The target is the transcription antitermination protein RfaH, from Gammaproteobacteria.

Target sequence: MSTGQASWYLIHAKPRQEALADENLRRQGYETYLPLIRVWRRRQGRNVEVIEPMFPRYLFIRLTESVDDFGPIRSTYGVSNLVRFGQDPARVPDDLIAAIRAHEDEQGIHPHPEPQLKRGDRVRLLAGPMAGYEAIFQARSGQERVLLLIEIAGKLARMKVSAHHIERA

Starting nanobody, numbered sequentially: DVQLVESGGGLVQPGGSLRLSCAASESISDIFIMAWYRQGPGEQRELVAVIFGLGYTNYADSVKGRFTISRDNAKNMVYLLMSNLRPEDTAVYYCNRLGIGPWGQGTQVTVSS

This is the structural model for those sequences.
Amino acid sequence: MSTGQASWYLIHAKPRQEALADENLRRQGYETYLPLIRVWRRRQGRNVEVIEPMFPRYLFIRLTESVDDFGPIRSTYGVSNLVRFGQDPARVPDDLIAAIRAHEDEQGIHPHPEPQLKRGDRVRLLAGPMAGYEAIFQARSGQERVLLLIEIAGKLARMKVSAHHIERA
Amino acid sequence: DVQLVESGGGLVQPGGSLRLSCAASESISDIFIMAWYRQGPGEQRELVAVIFGLGYTNYADSVKGRFTISRDNAKNMVYLLMSNLRPEDTAVYYCNRLGIGPWGQGTQVTVSS
């Protein structure tokens, strides 16, 4: 008798119901992973940081084919479908899940994405006393900080800020 | 919705190769999953290959080792390289975001009878 091995599979969620799908699947006893990310949104004239699904419309579920009942998954509120190749649920490589988790902060949430920047690129500050100002990317200073060149009153100044508090201008 | 246009299909002999292309109307850099499907005569549409935003891929068993999905975000293109084609690969091929958004017209691949 062969023993099934647990694998990750892909759930297609209904629009904006990723958290509901996650909650309902967990309530049924399934192990799930809904990657979340911190993003900046402009609301009522100000920037606010919110937590959203990292991959809209998708979450992951860990199942063992010889043990788990796949039947209730499709009928779970918030779930559109379990993704399949023909009759077979589509596997997600374990190392993909590991790579996604590797960038989570201490709260299990991905920080605001860093843009891919080169020296000289223009950026906009999202937070801090200089929020809204544009600056020029100079270098990365460690894993979480960047060095910017910013013009204040006609003069250029260097400043270090969080890499998570800038966006490409 | 992103519009997707498939091309590159044609008539090929068994054992031959084709490269299908999928042109997107908008940037696909932020699209985590792109996929190819196919629909043979009298068959339901089936998922053939998937590519994730981090470059990971997965394939239906029937095409594993013969087909390669890839993407070029700079060109807004998704590709399917098909090698060692068999008559059973005859189908209309579609690219799609795993069932999200509209289906294109597809591109016909015919492996000689």

Every structure and binding change described here is a model's prediction, not a measurement.

## Variant 1

The binder's Ile100, in CDR3, rests against the target's Arg57 and Tyr58. Is binding weaker or stronger with isoleucine 100 to glutamate?

Prediction: Stronger. Glu100 only grazes the target's His12, Arg57 and Tyr58, but an acid may suit the positive charge of Arg57 better than a hydrocarbon does. This variant becomes the template, the best design so far, on which further mutations are made.

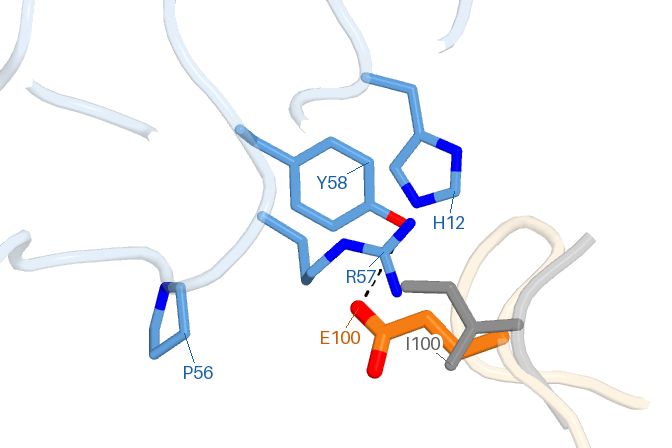
Isoleucine 100 to glutamate, with the old side chain gray, the new one orange, and the target's His12, Arg57 and Tyr58 blue. Dashes in these pictures mark polar contacts in a single prediction; the discussion ignores those that don't recur across predictions.

## Variant 2

The binder's Phe32 contacts the target's Phe55, Phe60, Leu96 and Ile100, and its Tyr56 meets Pro93, Asp95 and Leu96. Leu98 and Gly99 lie by target Tyr58. Is binding compromised by phenylalanine 32 to tyrosine, tyrosine 56 to arginine, leucine 98 to valine and glycine 99 to tyrosine?

Prediction: Yes, severely. The model cannot place the binder reliably. Disturbing hydrophobic contacts in all three loops may be too much, and the template stays.

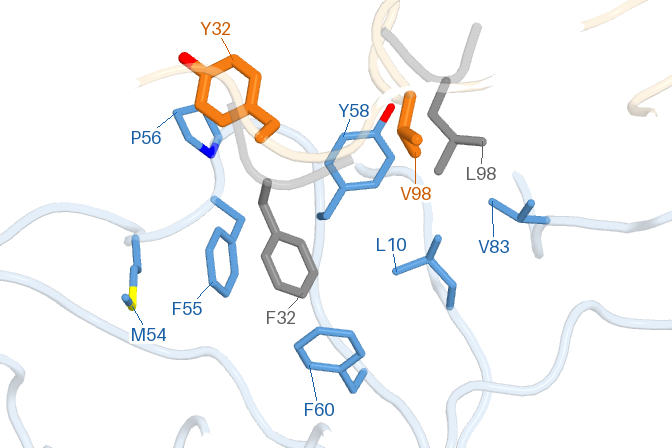
Phenylalanine 32 to tyrosine and leucine 98 to valine, laid onto the template's pose near target Phe55, Tyr58 and Phe60.

## Variant 3

The binder's Leu54 and Tyr56 both contact target Leu96, while Tyr59 brushes target Phe85 and Gly99 skims His12 and Tyr58. Would you expect leucine 54 to glutamate, tyrosine 56 to isoleucine, tyrosine 59 to tryptophan and glycine 99 to asparagine to help engagement?

Prediction: No, they should greatly hinder it. No dependable binding arrangement emerges. A charge against the oily Leu96 is one possible cause among the four mutations.

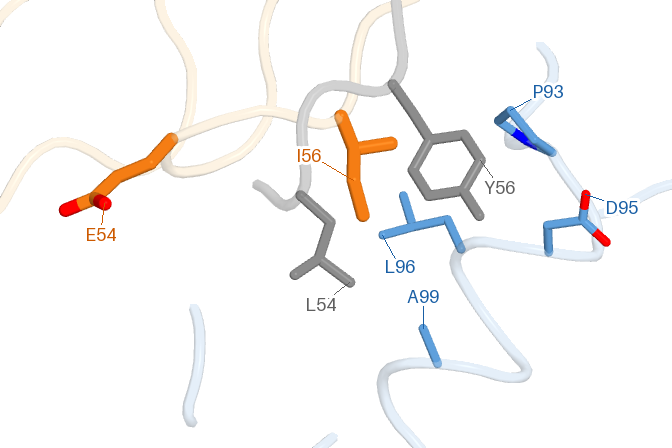
Tyrosine 56 to isoleucine and leucine 54 to glutamate, near target Pro93, Asp95 and Leu96.

## Variant 4

Next come phenylalanine 32 to tyrosine, tyrosine 56 to tryptophan, leucine 98 to valine and glycine 99 to histidine, at the positions changed in variant 2. The outgoing Leu98 touches the target's Leu10, Tyr58 and Val83. Before you order this set, does it hurt binding?

Prediction: Yes, binding suffers. Trp56 spreads over target residues 91 to 93 and Leu96, and His99 meets His12 and Val83. However, Tyr32 touches only Met54 and Phe55, and Val98 falls short of Leu10. The lost hydrophobic contacts may outweigh the gains.

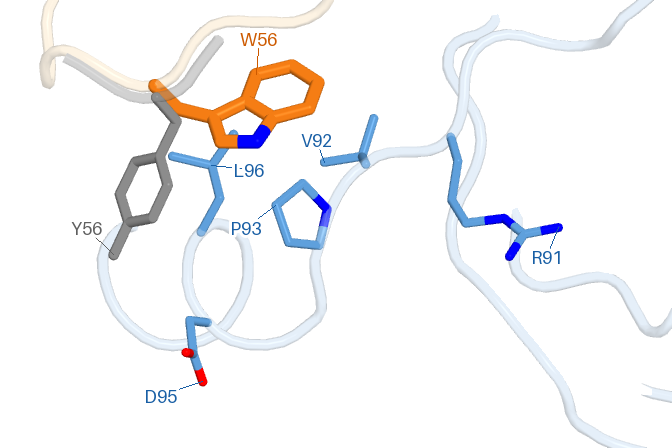
Tyrosine 56 to tryptophan, beside target Arg91, Val92, Pro93 and Leu96.

## Variant 5

The binder's Phe32 and Leu98 fill hydrophobic sites, whereas Tyr59 and Gly99 hardly reach the target. Do phenylalanine 32 to tyrosine, tyrosine 59 to asparagine, leucine 98 to tyrosine and glycine 99 to aspartate strengthen its hold?

Prediction: No, binding gets much weaker. The binder's position becomes uncertain, leaving no contacts to explain why.

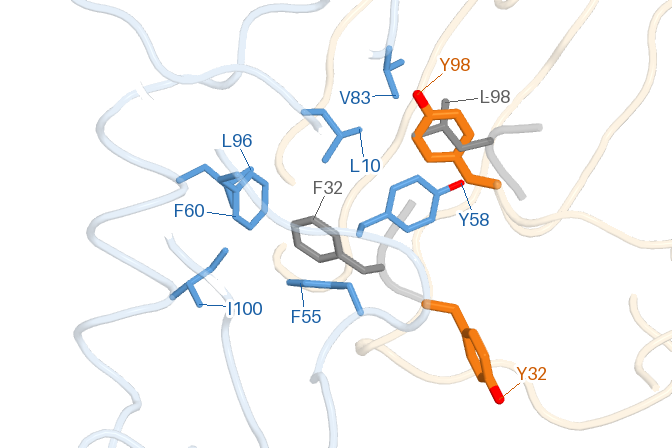
Leucine 98 to tyrosine and phenylalanine 32 to tyrosine, near target Leu10, Phe55, Tyr58 and Phe60.

## Variant 6

Beside Phe32, the binder's Ile33 touches target Leu10 and Tyr58. Near Tyr56, its Asn58 leans on target Phe85 and hydrogen-bonds to the Arg91 backbone. Is binding weaker or stronger with phenylalanine 32 to glutamine, isoleucine 33 to leucine, tyrosine 56 to asparagine and asparagine 58 to phenylalanine?

Prediction: Far weaker. The binder docks differently. Phe58 occupies the target patch around Phe55, Leu96 and Ile100 that Phe32 held, while Gln32 and Asn56 move to target Tyr58. That patch apparently attracts an aromatic ring even from another loop.

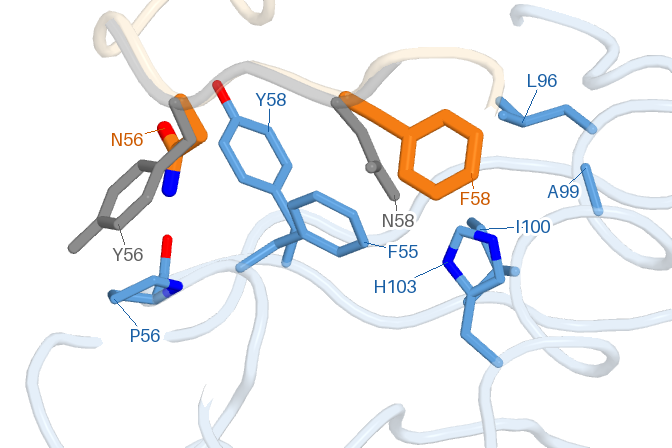
Asparagine 58 to phenylalanine and tyrosine 56 to asparagine, with the old binder laid onto the new pose near target Phe55, Tyr58 and Leu96.

## Variant 7

The binder's Gly53 and Leu54 sit by target Leu96, Asn58 by Phe85, and Glu100 by Arg57. Is binding compromised by glycine 53 to alanine, leucine 54 to tryptophan, asparagine 58 to valine and glutamate 100 to threonine?

Prediction: Yes, badly. The model settles on no trustworthy placement. Losing the helpful glutamate may contribute, but the mutations cannot be separated.

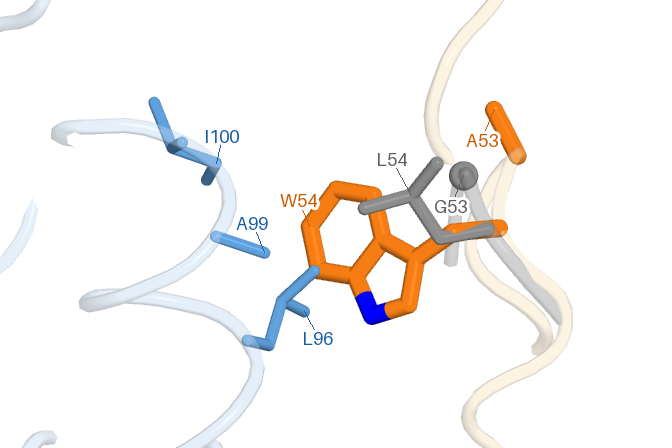
Leucine 54 to tryptophan and glycine 53 to alanine, laid onto the template's pose near target Leu96, Ala99 and Ile100.

## Variant 8

The binder's Leu98 nestles among the target's Leu10, Tyr58 and Val83, with a backbone hydrogen bond to Tyr58. Would you expect leucine 98 to tyrosine alone to help?

Prediction: No, it should strongly hinder engagement. Tyr98 makes backbone hydrogen bonds to target His12 and Tyr58 and lies along Pro56, Arg57 and Tyr58, but it leaves Leu10 and Val83. In this template, the new contacts seem not to repay that loss.

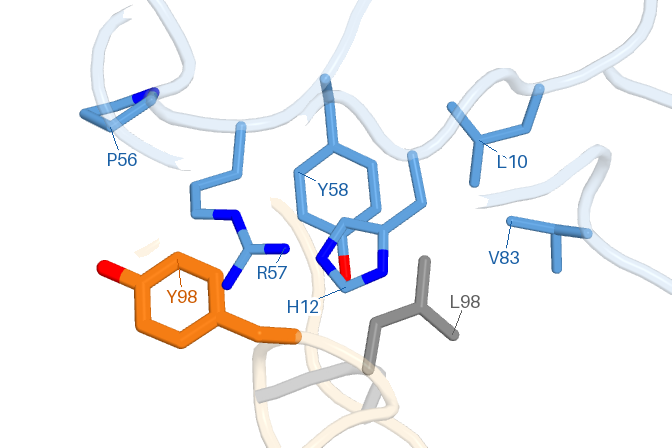
Leucine 98 to tyrosine, among target Leu10, His12, Arg57, Tyr58 and Val83.

## Variant 9

Leucine 98 to methionine puts a flexible, unbranched chain at the same site. Before it goes on an order sheet, does it hurt binding?

Prediction: Yes, though less than tyrosine does. Met98 keeps the target's Tyr58 and Val83 but loses Leu10 and the backbone hydrogen bond. Leucine's branched shape probably fits better in this pose.

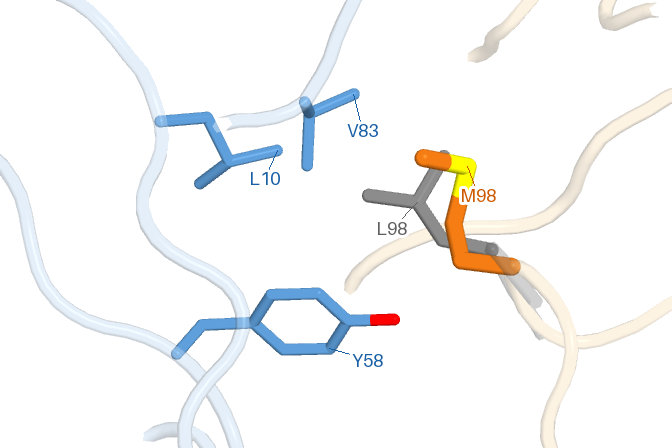
Leucine 98 to methionine, beside target Leu10, Tyr58 and Val83.

## Variant 10

The binder's Phe52 contacts target Val92 and Leu96, between the sites held by Phe32 and Asn58, while Leu98 bonds to target Tyr58. Do phenylalanine 32 to serine, phenylalanine 52 to arginine, asparagine 58 to arginine and leucine 98 to proline strengthen the hold?

Prediction: No, it weakens drastically. No credible complex forms. Two rings vanish from a hydrophobic surface, and proline restricts the backbone, so several causes are plausible.

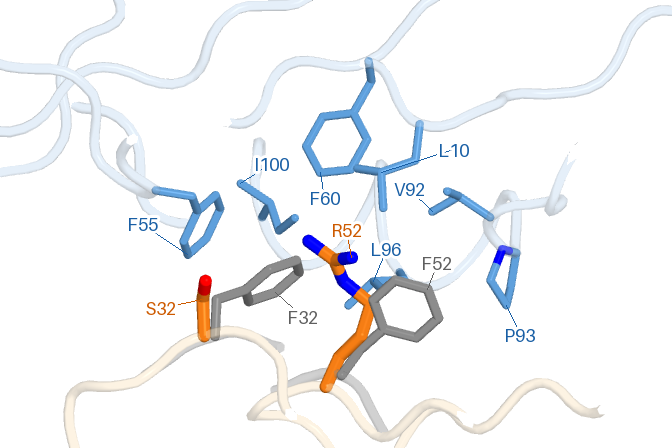
Phenylalanine 52 to arginine and phenylalanine 32 to serine, laid onto the template's pose near target Phe55, Val92 and Leu96.

## Variant 11

The binder's Leu54, Tyr56 and Asn58 span the target from Leu96 to Phe85, and Glu100 lies near Arg57. Is binding weaker or stronger with leucine 54 to valine, tyrosine 56 to methionine, asparagine 58 to aspartate and glutamate 100 to leucine?

Prediction: Much weaker. The docking is too uncertain to read. Aspartate may be a poor fit, since it cannot donate a hydrogen bond to the target's backbone as asparagine can.

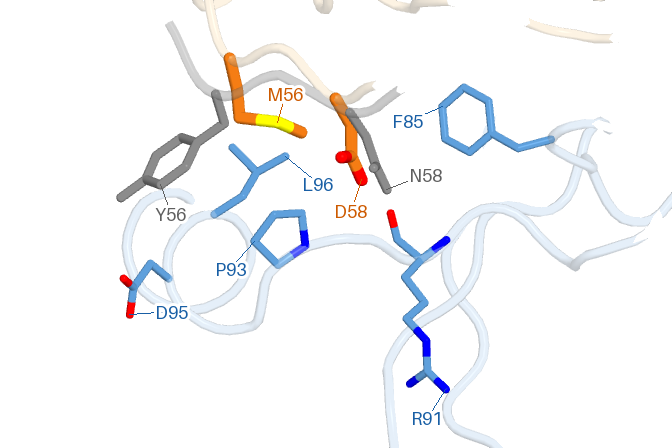
Tyrosine 56 to methionine and asparagine 58 to aspartate, near target Phe85, Arg91, Pro93 and Leu96.

## Variant 12

The binder's Tyr56 and Asn58 flank target Pro93 and Arg91, while Leu98 and Glu100 adjoin target Tyr58. Is binding compromised by tyrosine 56 to tryptophan, asparagine 58 to arginine, leucine 98 to tyrosine and glutamate 100 to isoleucine?

Prediction: Yes, heavily. The model finds no convincing fit. The last two mutations are each unfavorable in this template, and Arg58 might also repel target Arg91.

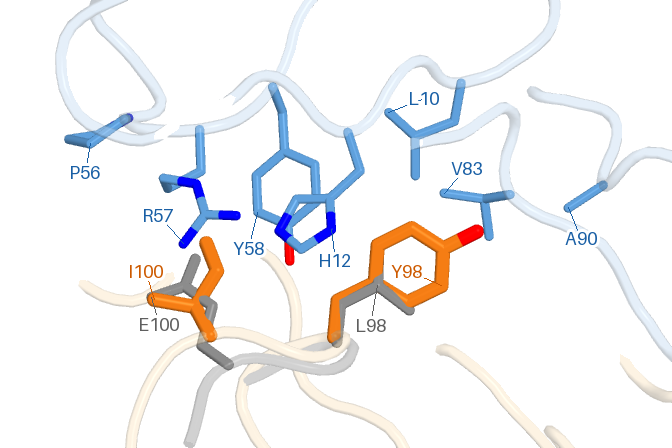
Leucine 98 to tyrosine and glutamate 100 to isoleucine, laid onto the template's pose near target His12, Arg57 and Tyr58.

## Variant 13

The binder's Phe32 and Leu98 hold their hydrophobic sites, while Gly53 just reaches target Leu96 and Tyr59 brushes Phe85. Would you expect phenylalanine 32 to tyrosine, glycine 53 to tyrosine, tyrosine 59 to arginine and leucine 98 to tyrosine to help?

Prediction: Yes, they should help greatly. The binder shifts, and Tyr53 covers the target's Met54, Phe55, Leu96 and His110, hydrogen-bonding to the last. Tyr32 joins it at Met54 and Phe55. Tyr98 lies along target Arg57 and Tyr58 with a backbone bond to His12, while Arg59 remains peripheral.

The binder's Phe52 now reaches target Leu10, perhaps making up for what Tyr98 gives up. Tyr53 is a plausible driver, though it is not tested alone. All four mutations enter the template.

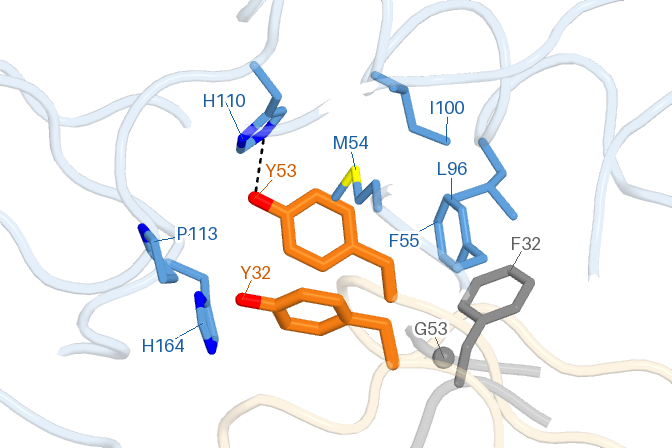
Phenylalanine 32 to tyrosine and glycine 53 to tyrosine, near target Met54, Phe55, Leu96 and His110.

## Variant 14

The binder's Asp30 grazes target Pro113, Arg97 makes a backbone hydrogen bond to target Tyr58, and Tyr32 and Tyr98 sit as just described. Before you order aspartate 30 to arginine, tyrosine 32 to tryptophan, arginine 97 to lysine and tyrosine 98 to histidine, do they hurt binding?

Prediction: Yes, binding suffers greatly. Trp32 sinks among the target's Leu10, Phe55, Phe60 and Leu96, and His98 hydrogen-bonds to His12 and Tyr58. Arg30 pairs with target Glu52 but also nears the like-charged Arg41. The pose shifts, and the binder's Ile33, Phe52 and Tyr53 each lose a contact, so the bulky tryptophan may be displacing its neighbors.

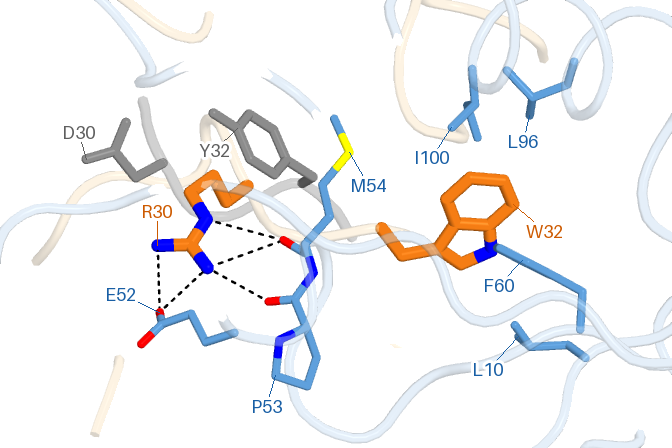
Tyrosine 32 to tryptophan and aspartate 30 to arginine, near target Leu10, Glu52, Met54 and Phe60.

## Variant 15

The binder's Asn58 still touches target Phe85 and bonds to the Arg91 backbone. Does asparagine 58 to isoleucine strengthen the hold?

Prediction: No, binding gets far weaker. Ile58 finds no consistent partner, the binder shifts, and Tyr53 leaves the target's Met54 and Phe55. The hydrogen bond may help to position this particular template.

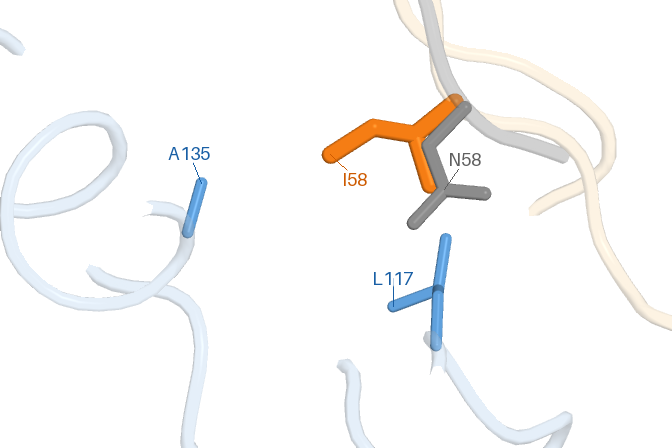
Asparagine 58 to isoleucine, with the old binder laid onto the new pose near target Leu117 and Ala135.

## Variant 16

The binder's Asp30 skims target Pro113, Asn58 and Arg97 make their hydrogen bonds, and Gly99 has no regular contact. Is binding weaker or stronger with aspartate 30 to phenylalanine, asparagine 58 to isoleucine, arginine 97 to lysine and glycine 99 to aspartate?

Prediction: Stronger. Ile58 now fits against the target's Phe85, Val92 and Pro93. Phe30 rests on Pro113, Asp99 meets His12, and Lys97 only brushes Tyr58. The binder's Phe52 trades Leu10 for Phe55 and Phe60. The accompanying mutations may steady a pose in which hydrophobic contact replaces the hydrogen bond at 58. All four are carried forward.

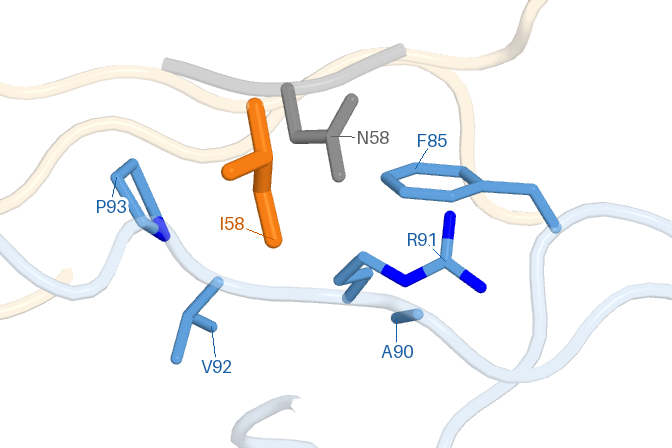
Asparagine 58 to isoleucine, beside target Phe85, Val92 and Pro93.

## Variant 17

The binder's Ile33 lies against the target's Phe55 and Tyr58. Does isoleucine 33 to leucine compromise binding?

Prediction: No, binding is intact. Leu33 touches the same two rings, so either hydrophobic shape seems adequate. A salt bridge between the template's Glu100 and target Arg57 disappears without evident cost. The template keeps isoleucine.

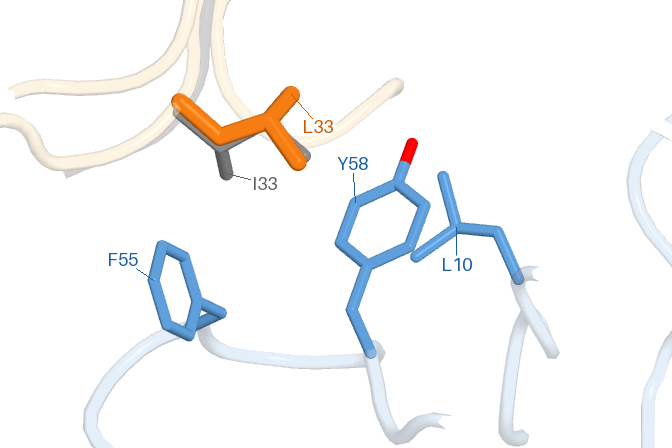
Isoleucine 33 to leucine, beside target Leu10, Phe55 and Tyr58.

## Variant 18

The binder's Asp99 touches target His12. Would you expect restoring the original residue, aspartate 99 to glycine, to help engagement?

Prediction: No, engagement seems unaffected. Gly99 only skims the target's His12 and Tyr58, suggesting that variant 16 owes its gain mainly to its other mutations. The template keeps aspartate.

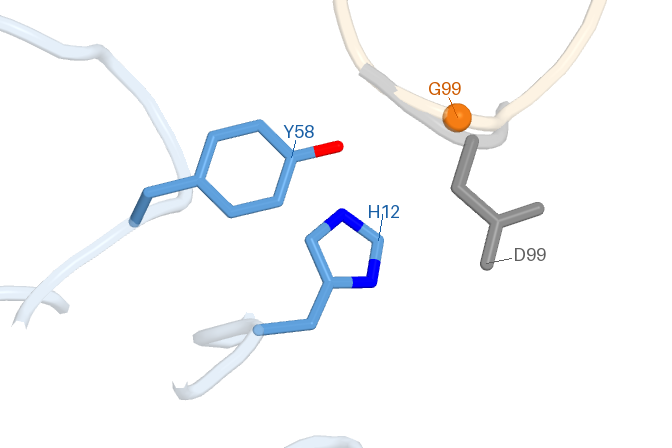
Aspartate 99 to glycine, beside target His12 and Tyr58.

## What the target asks of a binder

The best design overall is variant 16, which also carries the mutations of variants 1 and 13. It has a confidently modelled interface and is predicted to bind far better than the starting nanobody.

Final sequence: DVQLVESGGGLVQPGGSLRLSCAASESISFIYIMAWYRQGPGEQRELVAVIFYLGYTIRADSVKGRFTISRDNAKNMVYLLMSNLRPEDTAVYYCNKYDEGPWGQGTQVTVSS

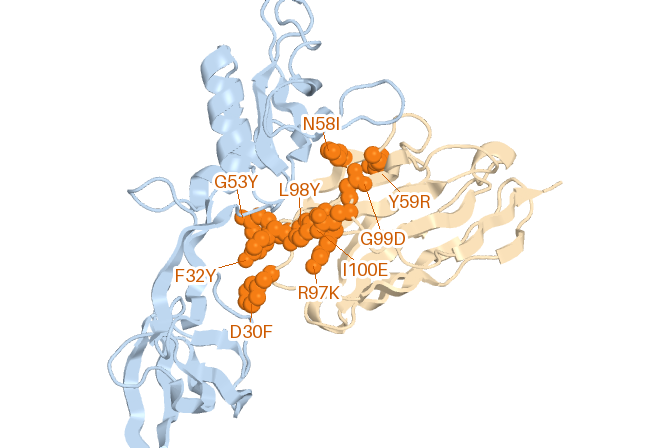
The final complex, with the target pale blue, the binder pale orange, and side chains that differ from the start as orange spheres.

The predictions favor covering the target's hydrophobic surface around Met54, Phe55, Phe60 and Leu96 with aromatic side chains at binder positions 32, 52 and 53, supported by isoleucine or leucine at 33. The binder's Leu54 and Tyr56 cover the target helix at Asp95, Leu96 and Ala99. Its Ile58 and framework Leu47 and Ala60 gather around target Phe85, and Phe30 reaches Pro113.

At the more polar edge, they favor an acid at binder position 100, near target Arg57, although the salt bridge itself appears dispensable. Position 99 accepts glycine or aspartate. Position 98 prefers leucine in the early pose and accommodates tyrosine in the shifted one.

The predictions disfavor the sets that put charged or small polar residues in place of binder residues 32, 52 or 54, and every set that replaces Tyr56, although none of these mutations is tested alone. They also argue against judging a mutation outside its context: Tyr98 and Ile58 each sharply weaken predicted binding alone, yet both belong to the best design.